The target is the molybdopterin synthase sulfur carrier subunit from Bacteroidota.

Target sequence: MKILVFGQLTDIFGDSFVRMRDIPDTDTMVKRLEENYPALKKMKYLIAIDKEIVRENTLLSESCEISLLPPFSGG

Starting nanobody, numbered sequentially rather than by an antibody scheme: DVQLVESGGGLVQPGGSLRLSCAASGFTIIRYAMGWFRQAPGKEREFIGAIMPGEGETFYAVSVKGRFTISRDNSKNTLYLQMNSLRPEDTAVYYCAAEIKSEYRPGEYETYWGQGTLVTVSS

This is the structural model for those sequences.
Amino acid sequence: MKILVFGQLTDIFGDSFVRMRDIPDTDTMVKRLEENYPALKKMKYLIAIDKEIVRENTLLSESCEISLLPPFSGG
Amino acid sequence: DVQLVESGGGLVQPGGSLRLSCAASGFTIIRYAMGWFRQAPGKEREFIGAIMPGEGETFYAVSVKGRFTISRDNSKNTLYLQMNSLRPEDTAVYYCAAEIKSEYRPGEYETYWGQGTLVTVSS
Repeated sequence: MKILVFGQLTDIFGDSFVRMRDIPDTDTMVKRLEENYPALKKMKYLIAIDKEIVRENTLLSESCEISLLPPFSGG
Repeated sequence: DVQLVESGGGLVQPGGSLRLSCAASGFTIIRYAMGWFRQAPGKEREFIGAIMPGEGETFYAVSVKGRFTISRDNSKNTLYLQMNSLRPEDTAVYYCAAEIKSEYRPGEYETYWGQGTLVTVSS
């Protein structure tokens, strides 16, 4: 499955997307992303499924459009 | 200097509509991610939605999806929030934000916020 990334997140991944296999839910996705890209542990980011922000563990399927959005933190 | 100025807030009846504007200066809005947030008294700031750089893909919180629409006018360097079917629980101060690359720390981004505009939904 393909995970789209936007804004400053593209600097972390070096691309506008990342591919992962065998990801059943967003908690598992986050664990594997942070293992492969430790810089994510130090920042907040938003997860969207089919263009809707999710805040709880959410089941994933191959048909889901997954996106990571900038944290809009600071101020 | 980066500046964001919200306007368009006011008093509106339940079921009504209102359009907020965020006039940006000091940067070009198409280049950076921008978003809308709100804060009701005594509550944490809540994400409403965002628009991404370039093609302008939009994302929404579940609480407003289908009722609120984010758009921008690149020629006026202005971000908009169209709010329809307003409810009393939408009462809050609304803020726009931009995530802009830092001049002082290469590879880092800073978030800039407007002053906010008050929206009150009451009969």

Every structure here, and every gain, loss or tie, is computed rather than measured.

Trial 1, p.Phe59Leu/p.Tyr109Phe, ranks far worse than the starting design. The binder's Phe59, in CDR2, rests against target Phe6, Ala48, Lys51, Ser67 and Leu69, while its Tyr109, in CDR3, hydrogen-bonds to target Asp11. Leucine offers less surface and phenylalanine lacks the hydroxyl, so either could hurt, but the variant cannot be placed reliably on the target.

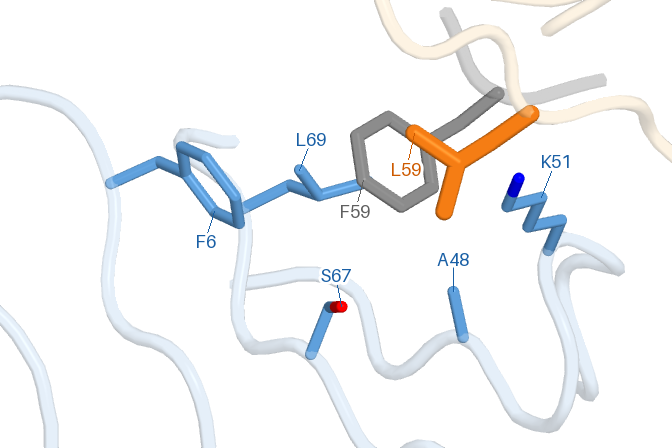
p.Phe59Leu near target Phe6, Lys51 and Leu69, with the old side chain gray, the new one orange and target residues blue. Dashes in these pictures mark polar contacts in a single prediction; the description keeps to bonds found in a majority of the models.

In trial 2, p.Glu99Leu/p.Thr111Leu is predicted to weaken binding. Both CDR3 leucines find nonpolar partners, Leu99 at target Pro70 and Pro71 and Leu111 at target Phe72. However, the hydrogen bonds from Glu99 to target Gln8, Thr111 to the target's Ser73 backbone and Tyr109 to target Asp11 disappear. The packing apparently fails to compensate.

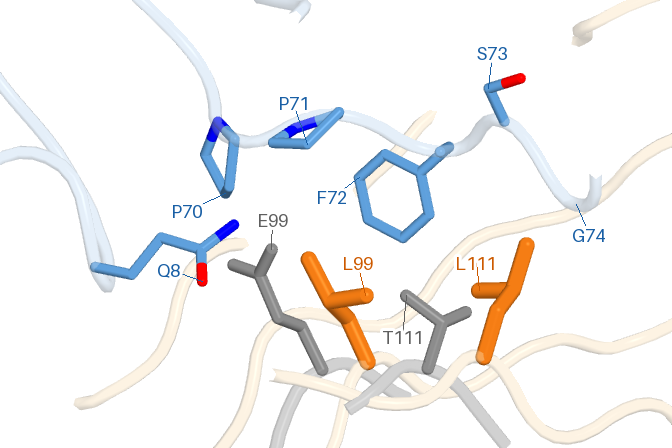
p.Glu99Leu/p.Thr111Leu beside target Gln8 and Pro70 through Gly74.

Trial 3 combines p.Phe59Tyr/p.Glu99Met/p.Tyr109Thr/p.Thr111Val and ranks much worse. No dependable complex emerges. The mutations add a hydroxyl against a largely nonpolar target patch and replace the CDR3 side chains that bond to target Gln8, Asp11 and Ser73, so no single change can take the blame.

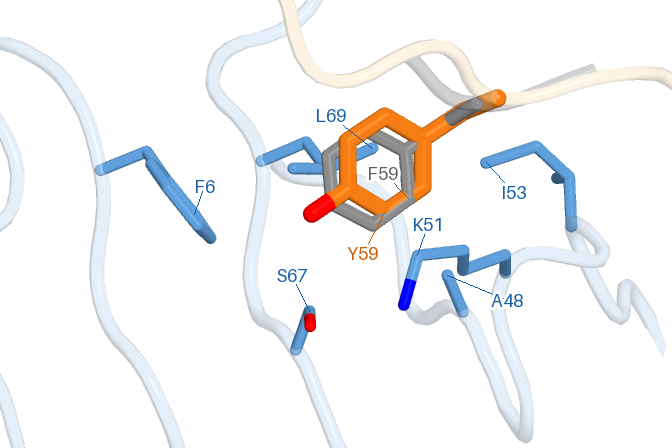
p.Phe59Tyr among target Phe6, Ala48, Lys51 and Leu69.

With p.Glu57Trp/p.Tyr109Leu, trial 4 ranks worse. In CDR2, Trp57 spreads over target Leu4, Phe6, Lys51 and Glu65 but gives up glutamate's salt bridge to Lys51. Leu109 still touches target Gln8 without bonding to Asp11, and binder Glu99 loses its bond to Gln8. These polar losses may outweigh the broader contact.

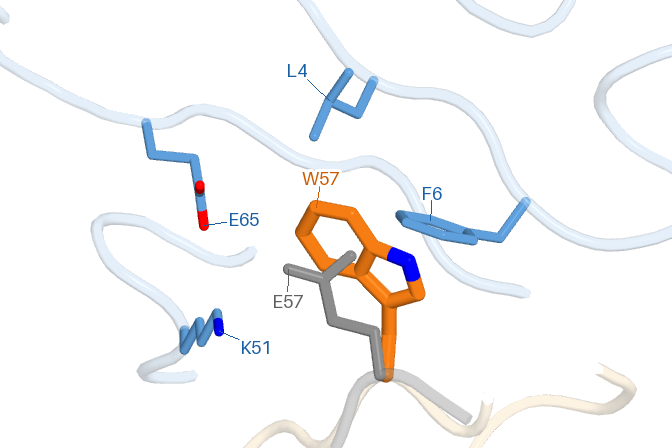
p.Glu57Trp with target Leu4, Phe6, Lys51 and Glu65.

Trial 5, p.Ala50Trp/p.Glu57Lys in CDR2, is predicted to weaken binding sharply. Binder Ala50 lies against target Phe72, where tryptophan may not fit, and Lys57 puts a positive charge where glutamate pairs with target Lys51. Crowding and repulsion are only inferences, since the variant has no trustworthy binding geometry.

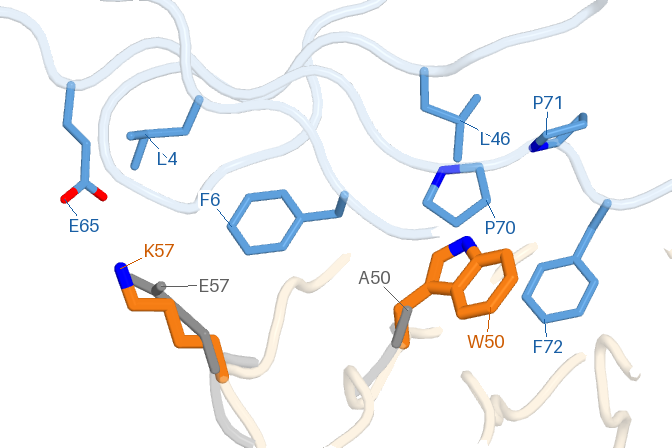
p.Ala50Trp/p.Glu57Lys with target residues including Phe6, Glu65 and Phe72.

Trial 6 makes p.Glu57Asp/p.Glu99Asp and ranks about the same. Asp57 keeps the contact with target Phe6 and the salt bridge to Lys51, while Asp99 still bonds to target Gln8 and touches Phe72. The shorter acids seem to do the same jobs, and the starting design remains the current lead.

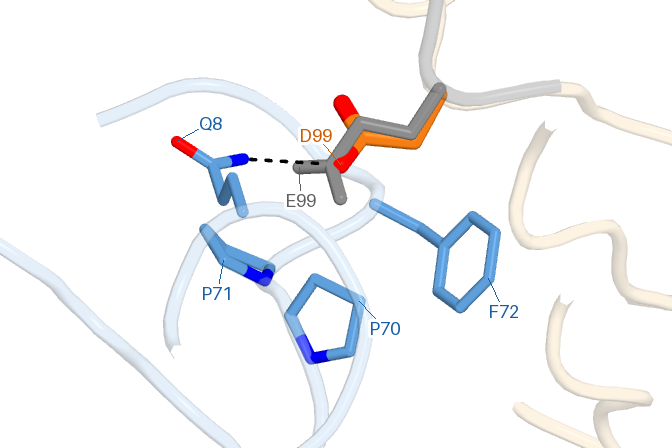
p.Glu99Asp beside target Gln8, Pro70, Pro71 and Phe72.

The CDR3 pair p.Ala97Phe/p.Ala98Val ranks worse in trial 7. Both alanines only graze target Phe72; Phe97 now presses against it, while Val98 has no lasting contact. Phe72 loses binder Phe37 and meets Phe47 and Met52 instead, and Met52 leaves target Leu69 and Pro70. The added bulk seems to rearrange a pocket that already fits.

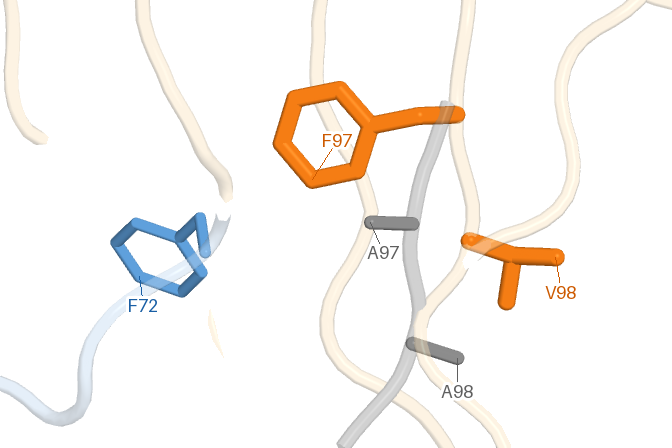
p.Ala97Phe/p.Ala98Val next to target Phe72.

For trial 8, p.Ala97Met/p.Thr111Phe, the prediction is much weaker binding. Both positions border target Phe72, and phenylalanine cannot reproduce threonine's hydrogen bond to the target's Ser73 backbone. Overfilling the space around Phe72 is plausible, though there is no reliable complex to confirm it.

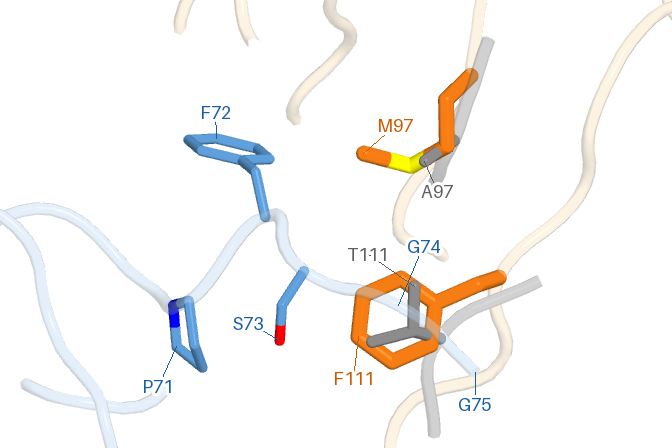
p.Ala97Met/p.Thr111Phe along target Pro71 through Gly75.

Trial 9, p.Gly35Met/p.Ala97Val, ranks worse. Met35, in CDR1, reaches target Phe72, which glycine hardly contacts, while Val97 makes no persistent contact. Binder Phe47 and Met52 pick up Phe72 but lose target Leu46 and Leu69, respectively, and binder Lys65 loses its salt bridge to target Glu52. Extra packing here appears to cost contacts elsewhere.

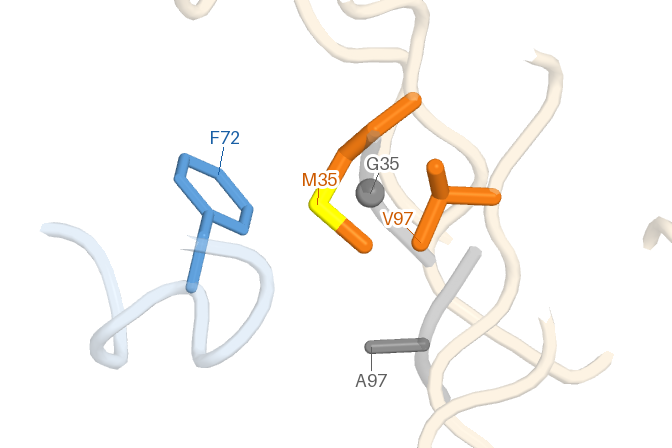
p.Gly35Met/p.Ala97Val around target Phe72.

Trial 10 introduces p.Thr58Phe/p.Phe59Asp/p.Glu99Ser/p.Tyr109Lys and is predicted to weaken binding greatly. The variant has no convincing placement. In CDR2, Thr58 only brushes target Lys51, but Asp59 substitutes a charge for the ring covering target Phe6 and Leu69. That is a likely liability, confounded by changes to the binder's partners for target Gln8 and Asp11.

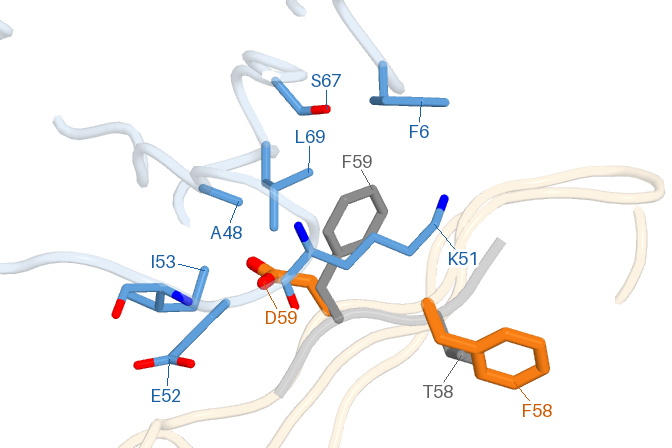
p.Thr58Phe/p.Phe59Asp, overlaid on the earlier design's pose, near target Phe6, Lys51 and Leu69.

In trial 11, p.Tyr32His/p.Glu99Arg ranks worse. CDR1 position 32 has no stable target contact with either side chain. Arg99 retains the interactions with target Gln8 and Phe72, and adds both packing and a backbone hydrogen bond at target Pro71. These contacts do not explain the decline.

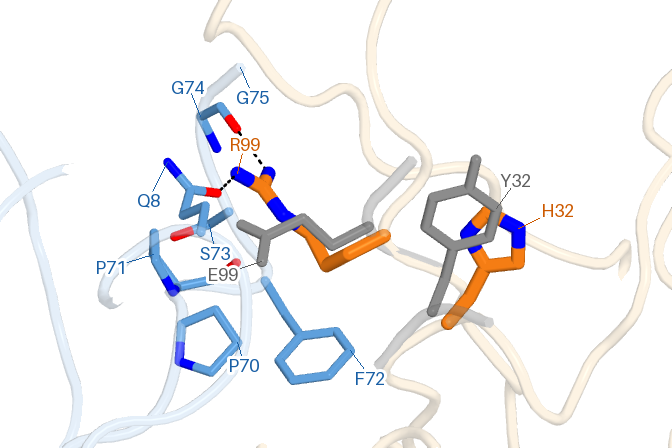
p.Tyr32His/p.Glu99Arg with target Gln8 and Pro70 through Gly75.

Trial 12, p.Ala33Ile/p.Thr111Ser, is expected to weaken binding. In CDR1, Ile33 extends alanine's contact with target Phe72 to Phe6 and Pro70. Ser111 keeps the bond to the target's Ser73 backbone but leaves Phe72, which binder Ala97 now meets. Binder Met52 also loses target Pro70, and Tyr109 its bond to target Asp11, so either mutation could be responsible.

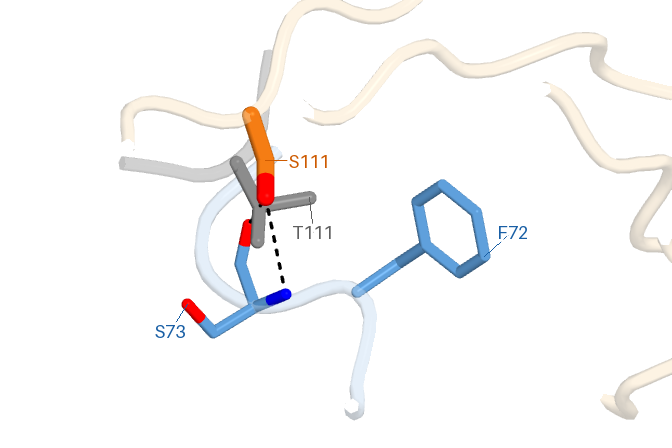
p.Thr111Ser beside target Phe72 and Ser73.

Trial 13 pairs p.Met52Val/p.Glu99Asp and ranks worse. Met52, in CDR2, spans target Phe6, Leu69 and Pro70, whereas the shorter valine reaches only Phe6. Asp99 preserves its contacts with target Gln8 and Phe72 and is tolerated in trial 6, which points to the loss of methionine's reach as the likelier cause.

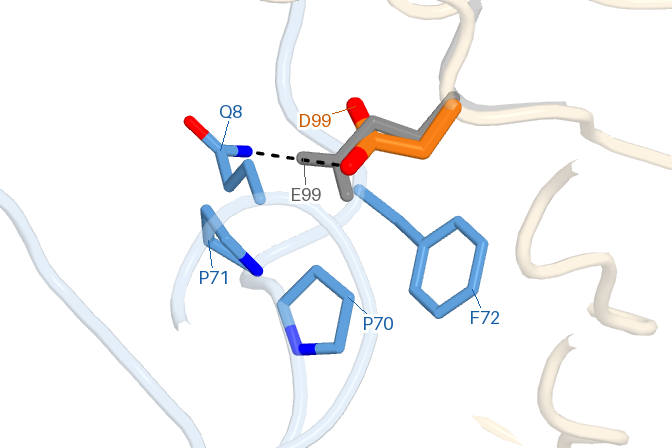
p.Glu99Asp near target Gln8 and Pro70 through Phe72.

In trial 14, p.Tyr32His/p.Glu99Asn is predicted to strengthen binding. His32 stays off the interface, and Asn99 touches target Phe72 without glutamate's hydrogen bond to Gln8, so the contacts offer no clear reason. Trial 11 also carries His32, which shows that asparagine is preferred to arginine here, though histidine's own contribution is unknown. Both mutations go into the current lead.

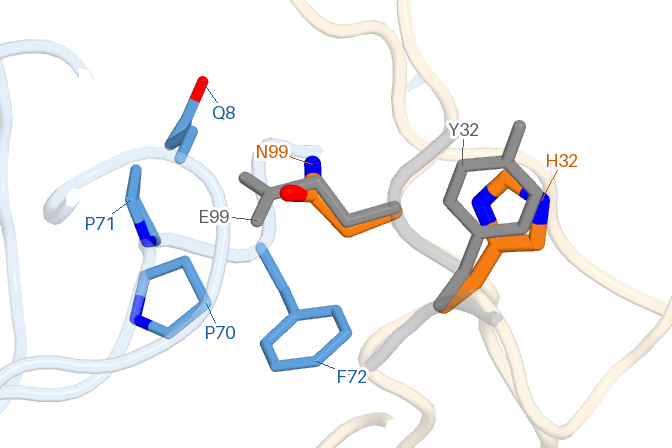
p.Tyr32His/p.Glu99Asn with target Gln8, Pro70, Pro71 and Phe72.

Trial 15 adds p.Ile100Val/p.Tyr104Asp and ranks better than the current lead. Neither CDR3 position holds a target contact before or after. Elsewhere, binder Arg45 gains a hydrogen bond to the target's Gly75 backbone, while Tyr109 loses its bond to target Asp11. An indirect effect on loop shape is possible, and both mutations are carried forward.

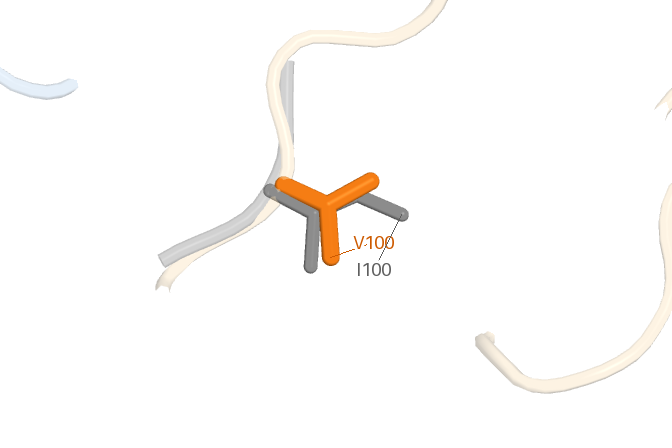
p.Ile100Val, with no target residue close enough to draw.

Trial 16, p.Arg31Asn/p.Glu57Met/p.Glu110Tyr/p.Thr111Ile, is predicted to strengthen binding. Glu57 by now touches only target Phe6, with no salt bridge to lose, and methionine lies against both Phe6 and Lys51. Ile111 keeps the packing against target Phe72 and Ser73 without threonine's hydrogen bond. Positions 31 in CDR1 and 110 in CDR3 form no regular target contacts.

Binder Asn99 gains a bond to the target's Pro71 backbone and Tyr109 regains its bond to target Asp11, while binder Arg45 and Trp113 lose bonds to the backbone of target Gly75 and Ser73. The benefit cannot be assigned to any one mutation, and all four join the current lead.

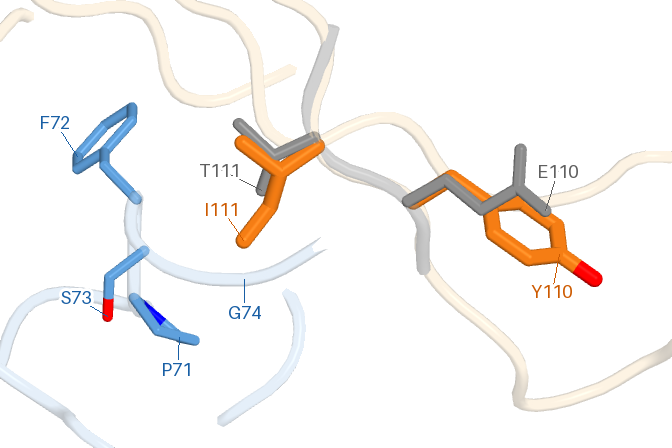
p.Glu110Tyr/p.Thr111Ile along target Pro71 through Gly74.

With p.Met57Asp/p.Asn99Glu/p.Val100Ile/p.Ile111Thr, trial 17 ranks worse. Asp57 forms a salt bridge to target Lys51, and Thr111 recovers the bond to the target's Ser73 backbone. Glu99 engages target Gln8 more extensively and touches Pro70, but lacks asparagine's bond to Pro71. Ile100 stays clear of the target, and binder Ala33 shifts from target Pro70 to Phe72. The added polar contacts may not repay the cost of removing water from those groups, and the current lead stands.

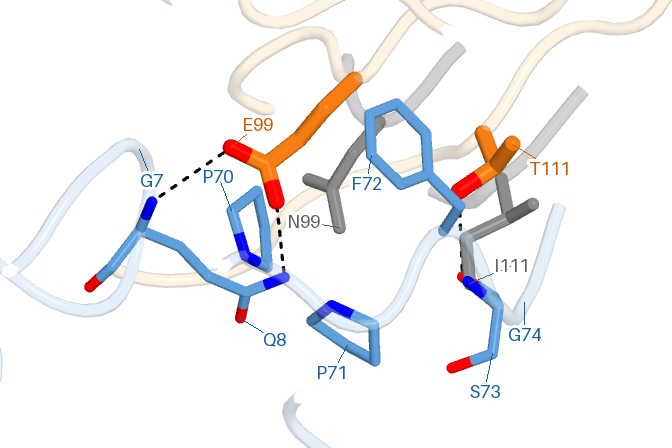
p.Asn99Glu/p.Ile111Thr with target Gly7, Gln8 and Pro70 through Gly74.

Trial 18, p.Gly35Tyr/p.Ile111Val, ranks far worse. Tyr35 meets target Phe72 and hydrogen-bonds to the backbone of target Pro70 and Pro71, but binder Ala50 loses its contact with Phe72. Val111 keeps isoleucine's partners, target Phe72 and Ser73. Crowding by tyrosine is the likelier explanation, consistent with Met35 in trial 9, although neither is tested alone.

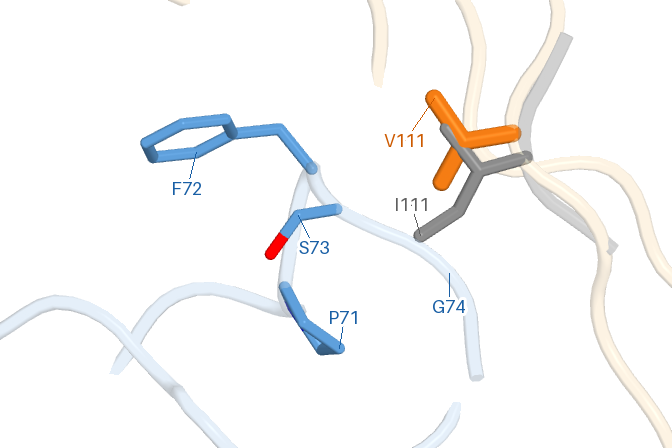
p.Ile111Val beside target Pro71, Phe72, Ser73 and Gly74.

The best design overall comes from trial 16 and ranks far better than the start. It carries p.Arg31Asn/p.Tyr32His/p.Glu57Met/p.Glu99Asn/p.Ile100Val/p.Tyr104Asp/p.Glu110Tyr/p.Thr111Ile.

Final sequence: DVQLVESGGGLVQPGGSLRLSCAASGFTIINHAMGWFRQAPGKEREFIGAIMPGEGMTFYAVSVKGRFTISRDNSKNTLYLQMNSLRPEDTAVYYCAANVKSEDRPGEYYIYWGQGTLVTVSS

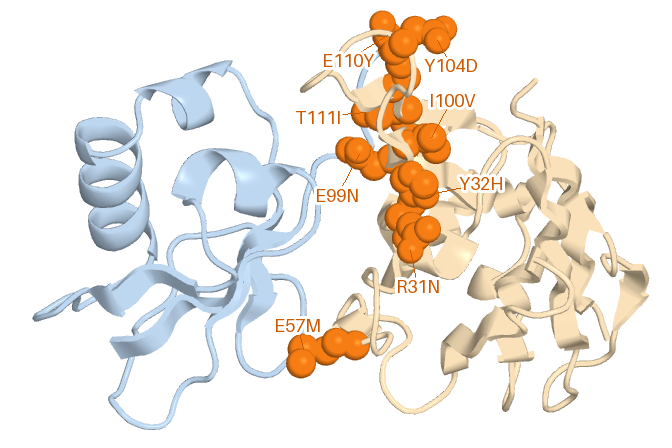
The final complex, with the target pale blue, the binder pale orange and side chains that differ from the start as orange spheres.

The predictions favor a binder that covers the target's Phe6 and Leu69 patch with nonpolar CDR2 side chains: phenylalanine at 59 and a long, flexible methionine at 52. Methionine also suits position 57, where a salt bridge appears optional. The framework contributes too, although these positions are never mutated: Tyr60 pairs backbone to backbone with target Lys51 and Ile53, Phe47 covers target Leu46 and Ile53, and Val62 and Lys65 meet target Glu52, the lysine through a salt bridge.

Around target Phe72, the favored pocket is lined by binder Phe37, Ala50 and Ile111, with small residues kept at 33, 35 and 97. Beside it, the best design uses a compact, neutral Asn99 to bond to target Gln8 and the Pro71 backbone, and Tyr109 to reach target Asp11.

The predictions argue against enlarging binder positions 33, 35, 50 or 97, shortening Met52, or replacing Phe59 or Tyr109. Every variant that does so ranks worse, though always with other mutations present. Above all, they suggest leaving target Phe72 enough room, because new contacts there often displace existing ones.